# A minibinder on the helical face of an Acidithiobacillus recombinase

The surface covered by this 92-residue minibinder is a largely helical face of a recombinase from Acidithiobacillus. Histidines and arginines occupy its middle, with a hydrophobic patch to one side and a tryptophan among basic residues to the other.

Target sequence: MLPESAPEVPSPVVNTPARRRAAAEADRKHLTPLEVDRLLQAAKENPRTGIRDRCLIFLMFRHGLRVTEACAMRLDQVDLDSRILHVERLKGGLSTTQPLRAEELRMLKSWLQERSRWLRQWDRGKSRSGTVSLDRQALFLSTRGAALSRKTFWALLRRYGEEAGLSLPPHPHMLRHACGFALADQGADTRLIQDYLGHRNIQHTVRYTATNAQRFEKLWR

Starting binder: MSVYIYARLEDEDGNKAIIEMNLDDNGELKAKVTSENEELKKKLEEDAQKLAEEIQSYIDSPLFQMLAEDVIDDFADKMDLKVKIEKIELKN

Predicted structure:
Amino acid sequence: MLPESAPEVPSPVVNTPARRRAAAEADRKHLTPLEVDRLLQAAKENPRTGIRDRCLIFLMFRHGLRVTEACAMRLDQVDLDSRILHVERLKGGLSTTQPLRAEELRMLKSWLQERSRWLRQWDRGKSRSGTVSLDRQALFLSTRGAALSRKTFWALLRRYGEEAGLSLPPHPHMLRHACGFALADQGADTRLIQDYLGHRNIQHTVRYTATNAQRFEKLWR
Amino acid sequence: MSVYIYARLEDEDGNKAIIEMNLDDNGELKAKVTSENEELKKKLEEDAQKLAEEIQSYIDSPLFQMLAEDVIDDFADKMDLKVKIEKIELKN
């Protein structure tokens, strides 16, 4: 019996850097930009709150917001004319002034128009869920007119993850982690990413909050 | 390599808990919950190991400390607990 004249010399499945990266990505616990886009699309399909929820999810991703920071955000932290967002960090984090880009501005303007419609309806004594004391200063409102609660957002985000078919159930911190990982993938400096995300500074003789959005102007590519 | 995490948690009634995380002999990050309040301890124990698994998945990131803090902060917020993270140590 003759063996085949050239037994297959297997091309080794080499553990190249690219293959190792692919395996690590399969085990990841953070959302990719594509998965964030799928969450945004799922939120868009919500006829009651989709405009709000898309804007909220996108801001949390682009600015690395914690759910507590996003739900506590006030109207006066958004300056559409100067195209800046004042990010107040809780728990002793570094507060920053950050640029708003065209897509963020579009989503904010769309939500603010919808938000104004909600307020006018409540002012006329009509409401989607009944009337409570209105929080006119909160950027993100519940359907009852109060500031959107963290608990409500947790539930919405879980639902959108299911509707988007994500295998990794999303938690709010994953949007902030997605921000950090996306910036790192674009080659941004680690210290700059940490400051942008408001991570606690190394102890300094003088603490200095960045007040100029220009520092972050080129952070996102 | 060693990893050590120590966080104090407190509910609205003043009941306290501690979450500690260490690498075991197999290199897996393990969580331990300590509390004099048995209900709080049981409530936290179910999820504490999942937190450790997520935190360990970030161990090769230069952002590890920030990512680990966010996992713990988010969990505490979900559970309506105050948290103080006293240590996150990563030594090669």

The binder's second helix presents Asp70 to target Arg66, Arg176 and His177, and Asp74 to target His173. From the first helix, Tyr58 rests against target Lys29, His177 and Phe181. All structures and effects on binding described here are computed predictions, with no laboratory measurement behind them. Each variant is made from the working design, the best one so far.

## 1. Asp73 to Trp, Asp77 to Tyr

Mutating Asp73 to Trp and Asp77 to Tyr in the second helix brings a large predicted loss. Salt bridges to target Lys91 and Arg150 disappear and the binder shifts. Trp73 settles against target Arg66, while Tyr77 only grazes the surface. Aromatic rings seem poor substitutes for this pair of acids.

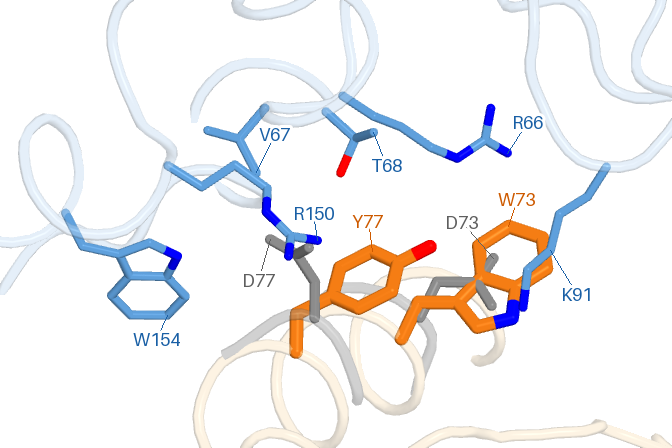
Asp73 to Trp and Asp77 to Tyr near target Arg66, Lys91 and Arg150, with old side chains gray, new ones orange and target residues blue. Here and below, any dashes link polar atoms that lie close in one sampled model; only those that persist from model to model count as bonds in the text.

## 2. Leu67 to Phe

With Leu67 to Phe, predicted affinity rises. Both side chains reach from the second helix to target His177 and Phe181, but a ring probably fits these aromatic neighbours better. Binder Val71 also gains contact with target His173. Phe67 joins the working design.

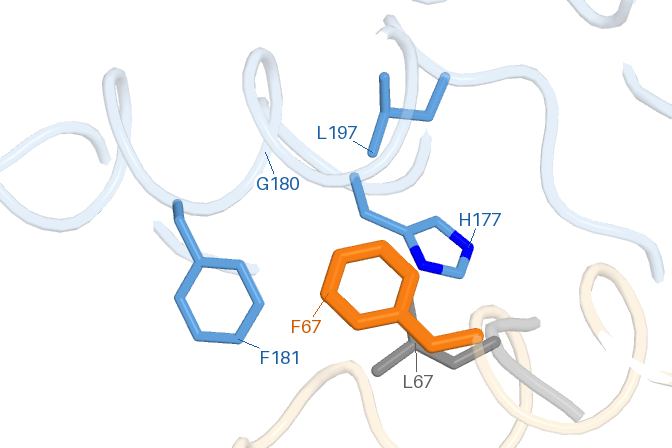
Leu67 to Phe beside target His177 and Phe181.

## 3. Pro62 to Val, Phe67 to Tyr, Asp80 to Glu

Together, Pro62 to Val, Phe67 to Tyr and Asp80 to Glu weaken the modelled interaction. All three keep their partners, so their own contacts do not explain the result. Elsewhere, some packing against target His173, Gly180 and Gln194 is lost.

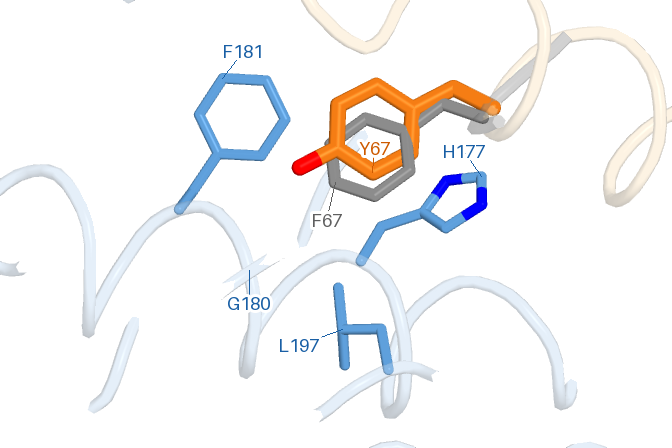
Phe67 to Tyr beside target His177, Gly180 and Phe181.

## 4. Asp74 to Gln

Asp74 to Gln is predicted to be harmful. The amide preserves the hydrogen bonds to target His173 and the contact with Trp154. Losing the charge is a plausible cause, since a carboxylate generally accepts stronger hydrogen bonds.

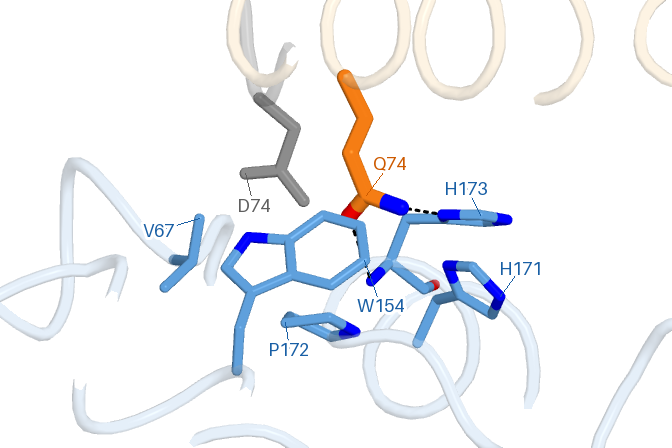
Asp74 to Gln with target Trp154 and His173.

## 5. Glu54 to Met, Ser61 to Tyr, Glu69 to Ala

After Glu54 to Met, Ser61 to Tyr and Glu69 to Ala, predicted affinity falls. Met54, in the first helix, lacks the glutamate's hydrogen bond to target His173, and Ala69 gives up a salt bridge to target Arg200. Tyr61 reaches target Phe181, but the binder shifts and neighbouring loop residues lose contacts.

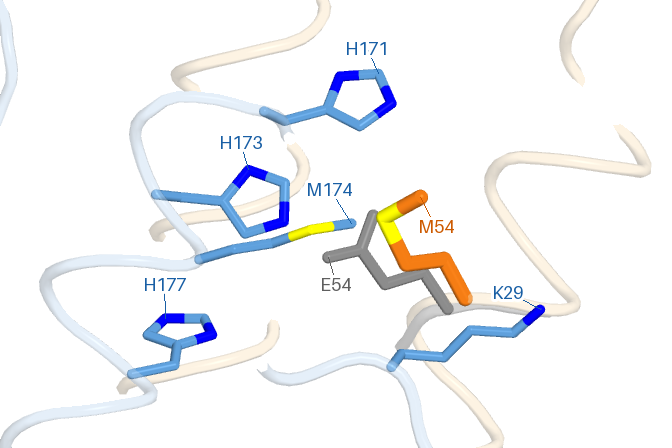
Glu54 to Met near target Lys29 and His173.

## 6. Met66 to Gly

Met66 to Gly gives a predicted loss. The methionine lies against target Gln194, Leu197 and His199, whereas glycine hardly reaches His199. The missing packing probably matters, and glycine may also loosen the second helix.

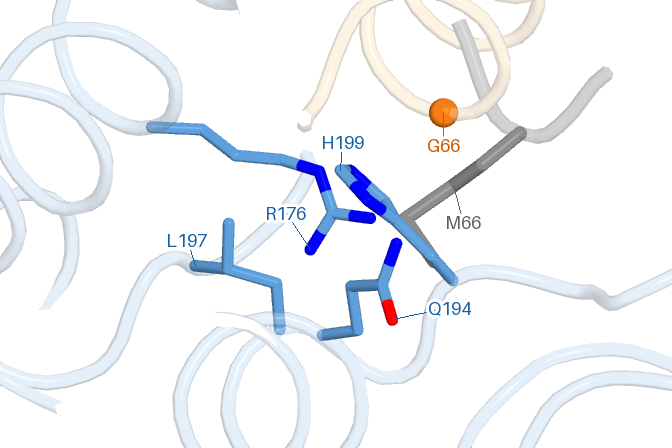
Met66 to Gly with target Gln194, Leu197 and His199.

## 7. Met66 to Ile, Asp74 to Glu

With Met66 to Ile and Asp74 to Glu, the modelled interaction gets stronger. Ile66 keeps the methionine's partners. Glu74 retains the charge and the hydrogen bonds to target His173, trading contact with target Trp154 for Pro172 as the binder shifts. Neither mutation can be credited alone, and both are carried forward.

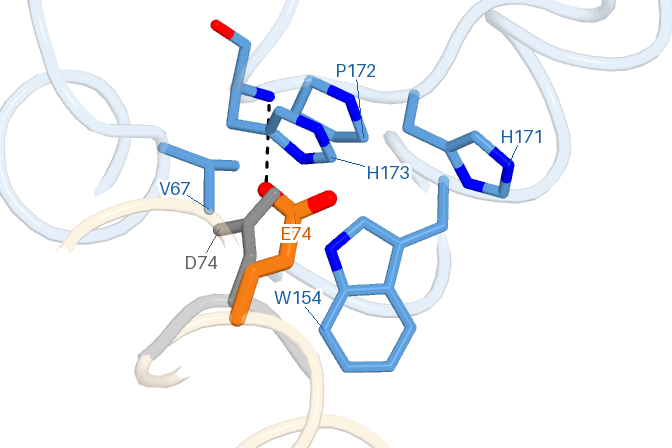
Asp74 to Glu among target Trp154, Pro172 and His173.

## 8. Tyr58 to Arg, Phe67 to Leu, Asp70 to Asn

Combining Tyr58 to Arg, Phe67 to Leu and Asp70 to Asn makes predicted affinity fall sharply. The binder can no longer be placed reliably, so its new contacts are unknown. All three original residues meet target His177, and removing two rings along with the charge paired to target Arg66 and Arg176 probably dismantles the interface's centre.

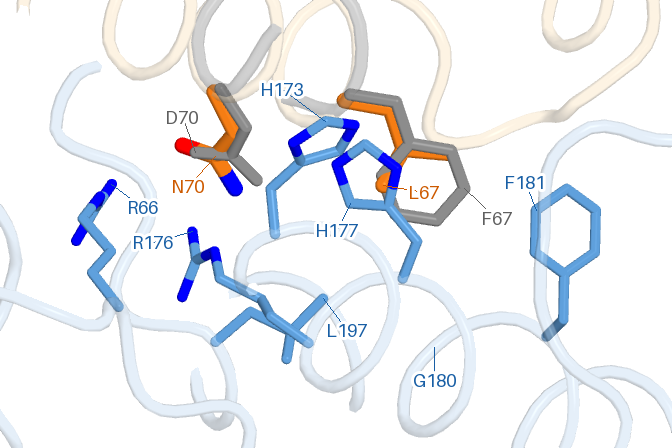
Asp70 to Asn and Phe67 to Leu, superimposed on the earlier pose, with target Arg66, Arg176, His177 and Phe181.

## 9. Gln65 to Ala, Glu74 to Phe

Gln65 to Ala with Glu74 to Phe is predicted to be harmful. Ala65 lets go of target His199. Phe74 lies against target Trp154, His171 and His173, but its ring cannot replace the glutamate's hydrogen bonds, a likely cost.

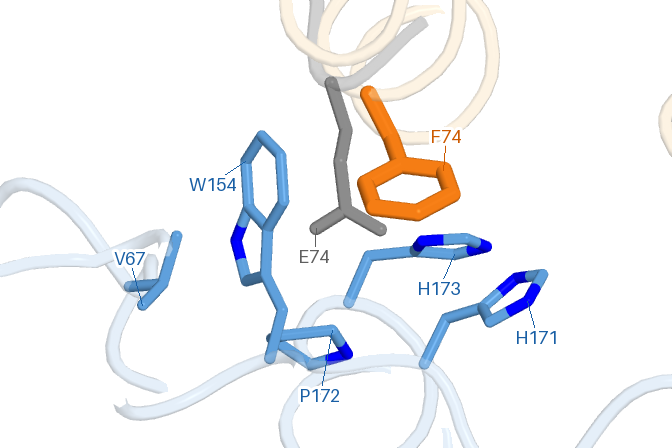
Glu74 to Phe near target Trp154, His171 and His173.

## 10. Tyr6 to Trp, Asp73 to Glu, Lys78 to Tyr

Tyr6 to Trp, Asp73 to Glu and Lys78 to Tyr yield a predicted gain. On the first strand, Tyr6 has no consistent partner, whereas the larger Trp6 meets Pro3, Ser5, Ala6 and Pro7 of the target's N-terminal tail. The binder shifts, and its Glu36 and Lys87 hydrogen-bond to the tail's backbone.

Glu73 loses the salt bridge to target Lys91, and Tyr78 stays on target Trp154 without the lysine's hydrogen bond to His171. The tail contacts therefore look the likeliest explanation, though no variant isolates them. All three mutations enter the working design.

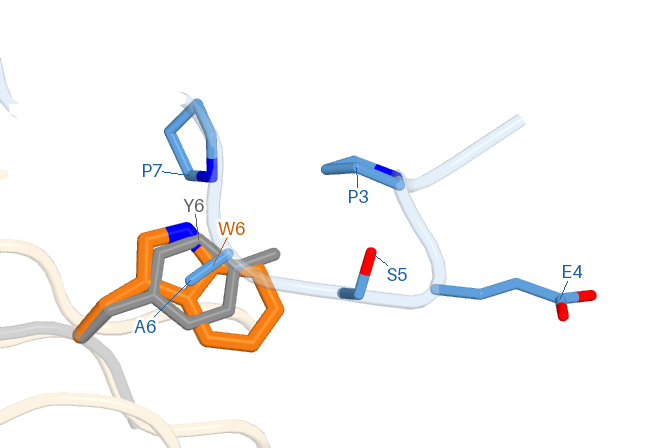
Tyr6 to Trp along target Pro3 through Pro7, with the old binder superimposed on the new pose.

## 11. Met1 to Asp

Changing binder Met1 to Asp is predicted to be harmless, without benefit, and is not kept. A glancing contact with target Val13 and Asn15 becomes a salt bridge to Arg20, perhaps worth little at a mobile chain end.

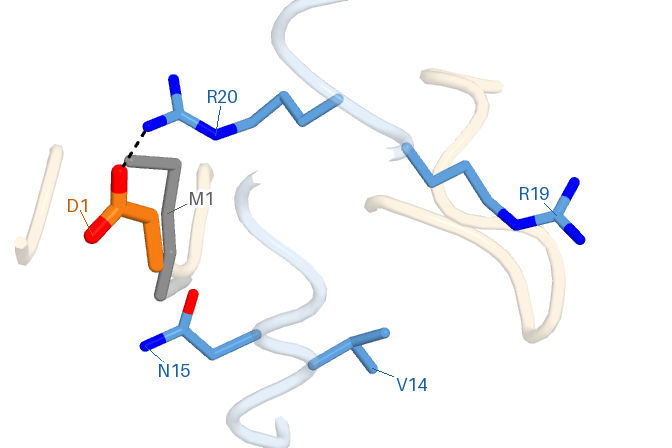
Met1 to Asp near target Asn15 and Arg20.

## 12. Asn22 to Tyr

Asn22 to Tyr leaves predicted affinity about level. This second-strand asparagine only brushes target Pro10, and tyrosine finds no lasting partner, so little seems at stake. Asn22 stays.

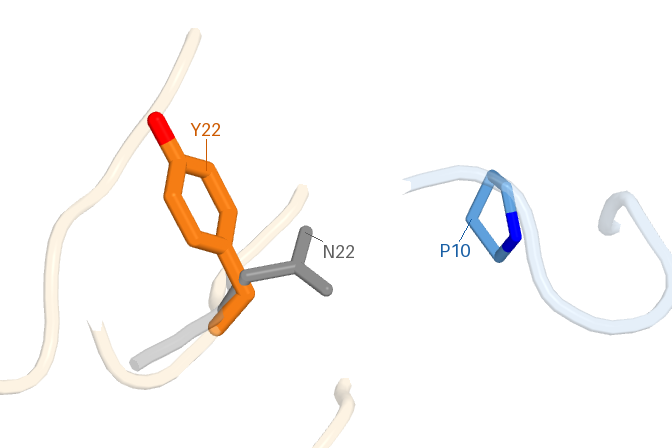
Asn22 to Tyr with target Pro10.

## 13. Ser61 to Thr, Pro62 to Asp, Leu63 to Phe

With Ser61 to Thr, Pro62 to Asp and Leu63 to Phe, the modelled interaction is essentially unchanged. In this loop between the helices, Asp62 adds hydrogen bonds to target Thr190 and Gln194, while Thr61 and Phe63 add packing. Binder Tyr58, however, loses target Lys29, possibly cancelling the benefit. None is adopted.

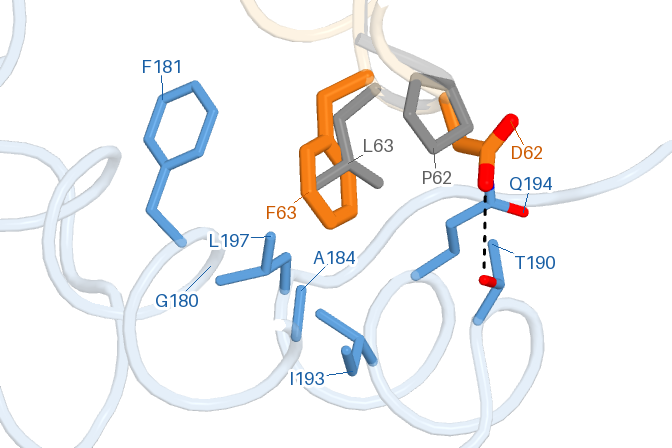
Pro62 to Asp and Leu63 to Phe near target Ala184, Thr190, Ile193 and Gln194.

## 14. Phe67 to Leu, Tyr78 to Gln

Phe67 to Leu and Tyr78 to Gln lower predicted affinity. Leu67 still meets target His177 and Phe181, and Gln78 still meets target Trp154. Variant 2 suggests that losing the ring at position 67 contributes, while the share of position 78 is unclear.

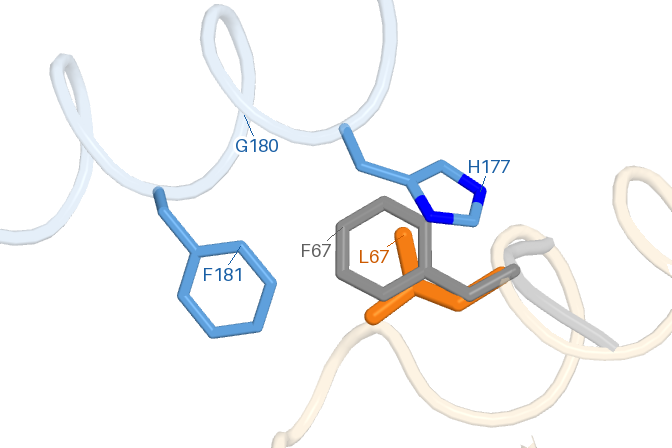
Phe67 to Leu beside target His177 and Phe181.

## 15. Met1 to Gln, Glu74 to Asn

Pairing Met1 to Gln with Glu74 to Asn produces a predicted loss. The binder's first residue remains marginal. The shorter, neutral Asn74 keeps a hydrogen bond to target His173 but loses the one to its backbone, along with contact with Pro172, making it the likelier cause.

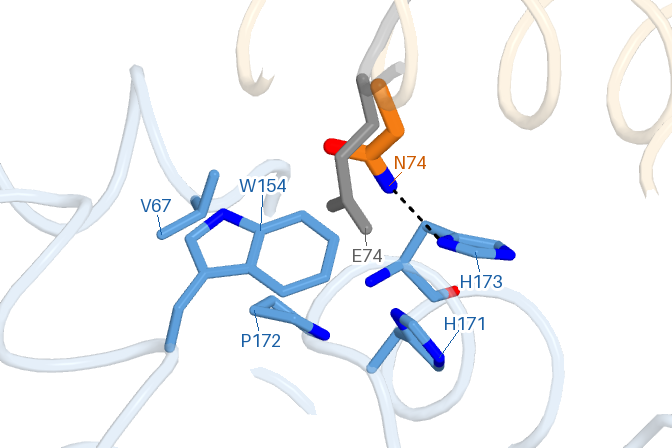
Glu74 to Asn beside target Pro172 and His173.

## 16. Glu54 to Gly, Glu69 to Arg

After Glu54 to Gly and Glu69 to Arg, the modelled interaction gets weaker. Gly54 loses the hydrogen bond to target His173 and most contact with Lys29. Binder position 69 has little contact either way, although arginine may be unwelcome near so basic a surface.

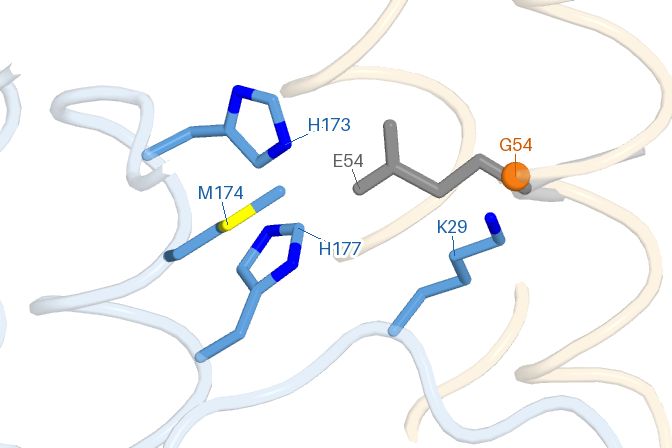
Glu54 to Gly near target Lys29 and His173.

## 17. Ile18 to Met

Ile18 to Met, on the second strand, makes little difference to predicted affinity. Contact with target Leu2 disappears, the binder shifts, and its Trp6 loses much of the tail. The contacts do not explain why this costs so little. Ile18 stays.

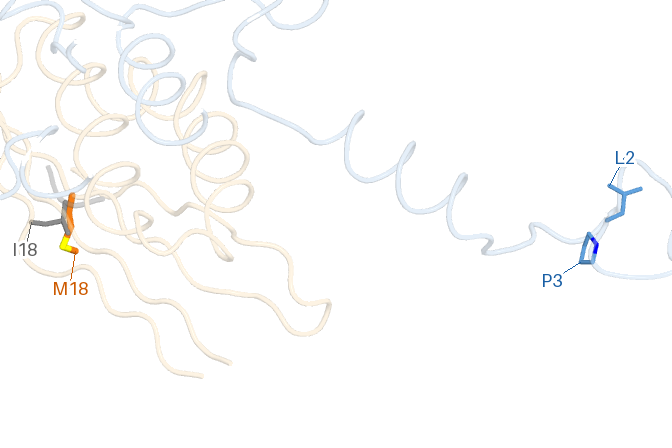
Ile18 to Met with target Leu2 and Pro3.

## 18. Ser2 to Asp, Asp70 to Ala, Glu74 to Asp

Ser2 to Asp, Asp70 to Ala and Glu74 to Asp are together predicted to be very harmful. Asp2 leaves target Pro12, while Asp74 keeps the hydrogen bonds to target His173. Ala70 is the chief suspect, since it forfeits the salt bridges to target Arg66 and Arg176 and the hydrogen bond to His177.

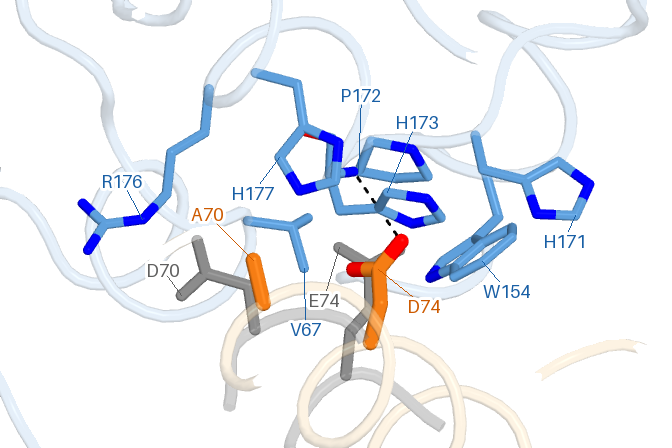
Asp70 to Ala and Glu74 to Asp with target His173, Arg176 and His177.

## What the predictions favor

The best design overall is variant 10, with a confidently modelled interface and a large predicted gain over the start. It carries Tyr6 to Trp, Met66 to Ile, Leu67 to Phe, Asp73 to Glu, Asp74 to Glu and Lys78 to Tyr.

Final binder: MSVYIWARLEDEDGNKAIIEMNLDDNGELKAKVTSENEELKKKLEEDAQKLAEEIQSYIDSPLFQIFAEDVIEEFADYMDLKVKIEKIELKN

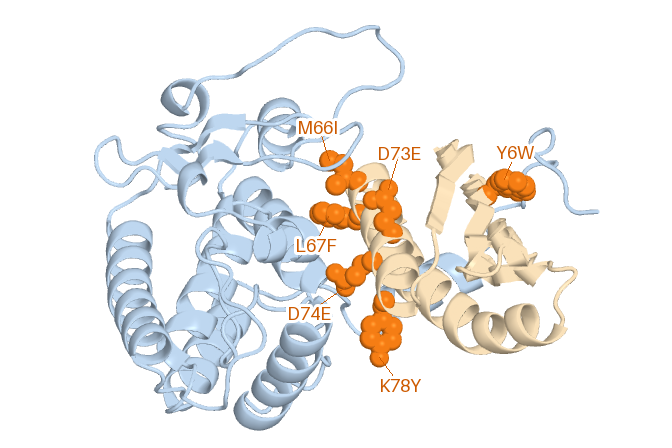
The final complex, with the target pale blue, the binder pale orange and side chains that differ from the start as orange spheres.

The predictions favor acids facing the target's arginines and histidines: binder Asp70 at target Arg66 and Arg176, binder Glu54 and Glu74 at target His173, and binder Asp77 at target Arg150. Only position 74 is tested alone, so the others rest on combined mutations.

Beside these acids, the favored binder side chains are aromatic or hydrophobic: Phe67 and Tyr58 against target His177 and Phe181, and a substantial nonpolar residue such as Ile66 against target Gln194 and His199. Binder Trp6 extends the interface to the target's tail, though variant 17 leaves the value of those contacts uncertain.

The predictions argue against neutralizing the central acids, exchanging them for rings, reducing binder position 66 to glycine or returning position 67 to leucine. Extra contacts at the binder's N-terminus or in the loop between its helices bring no predicted advantage in the variants tried.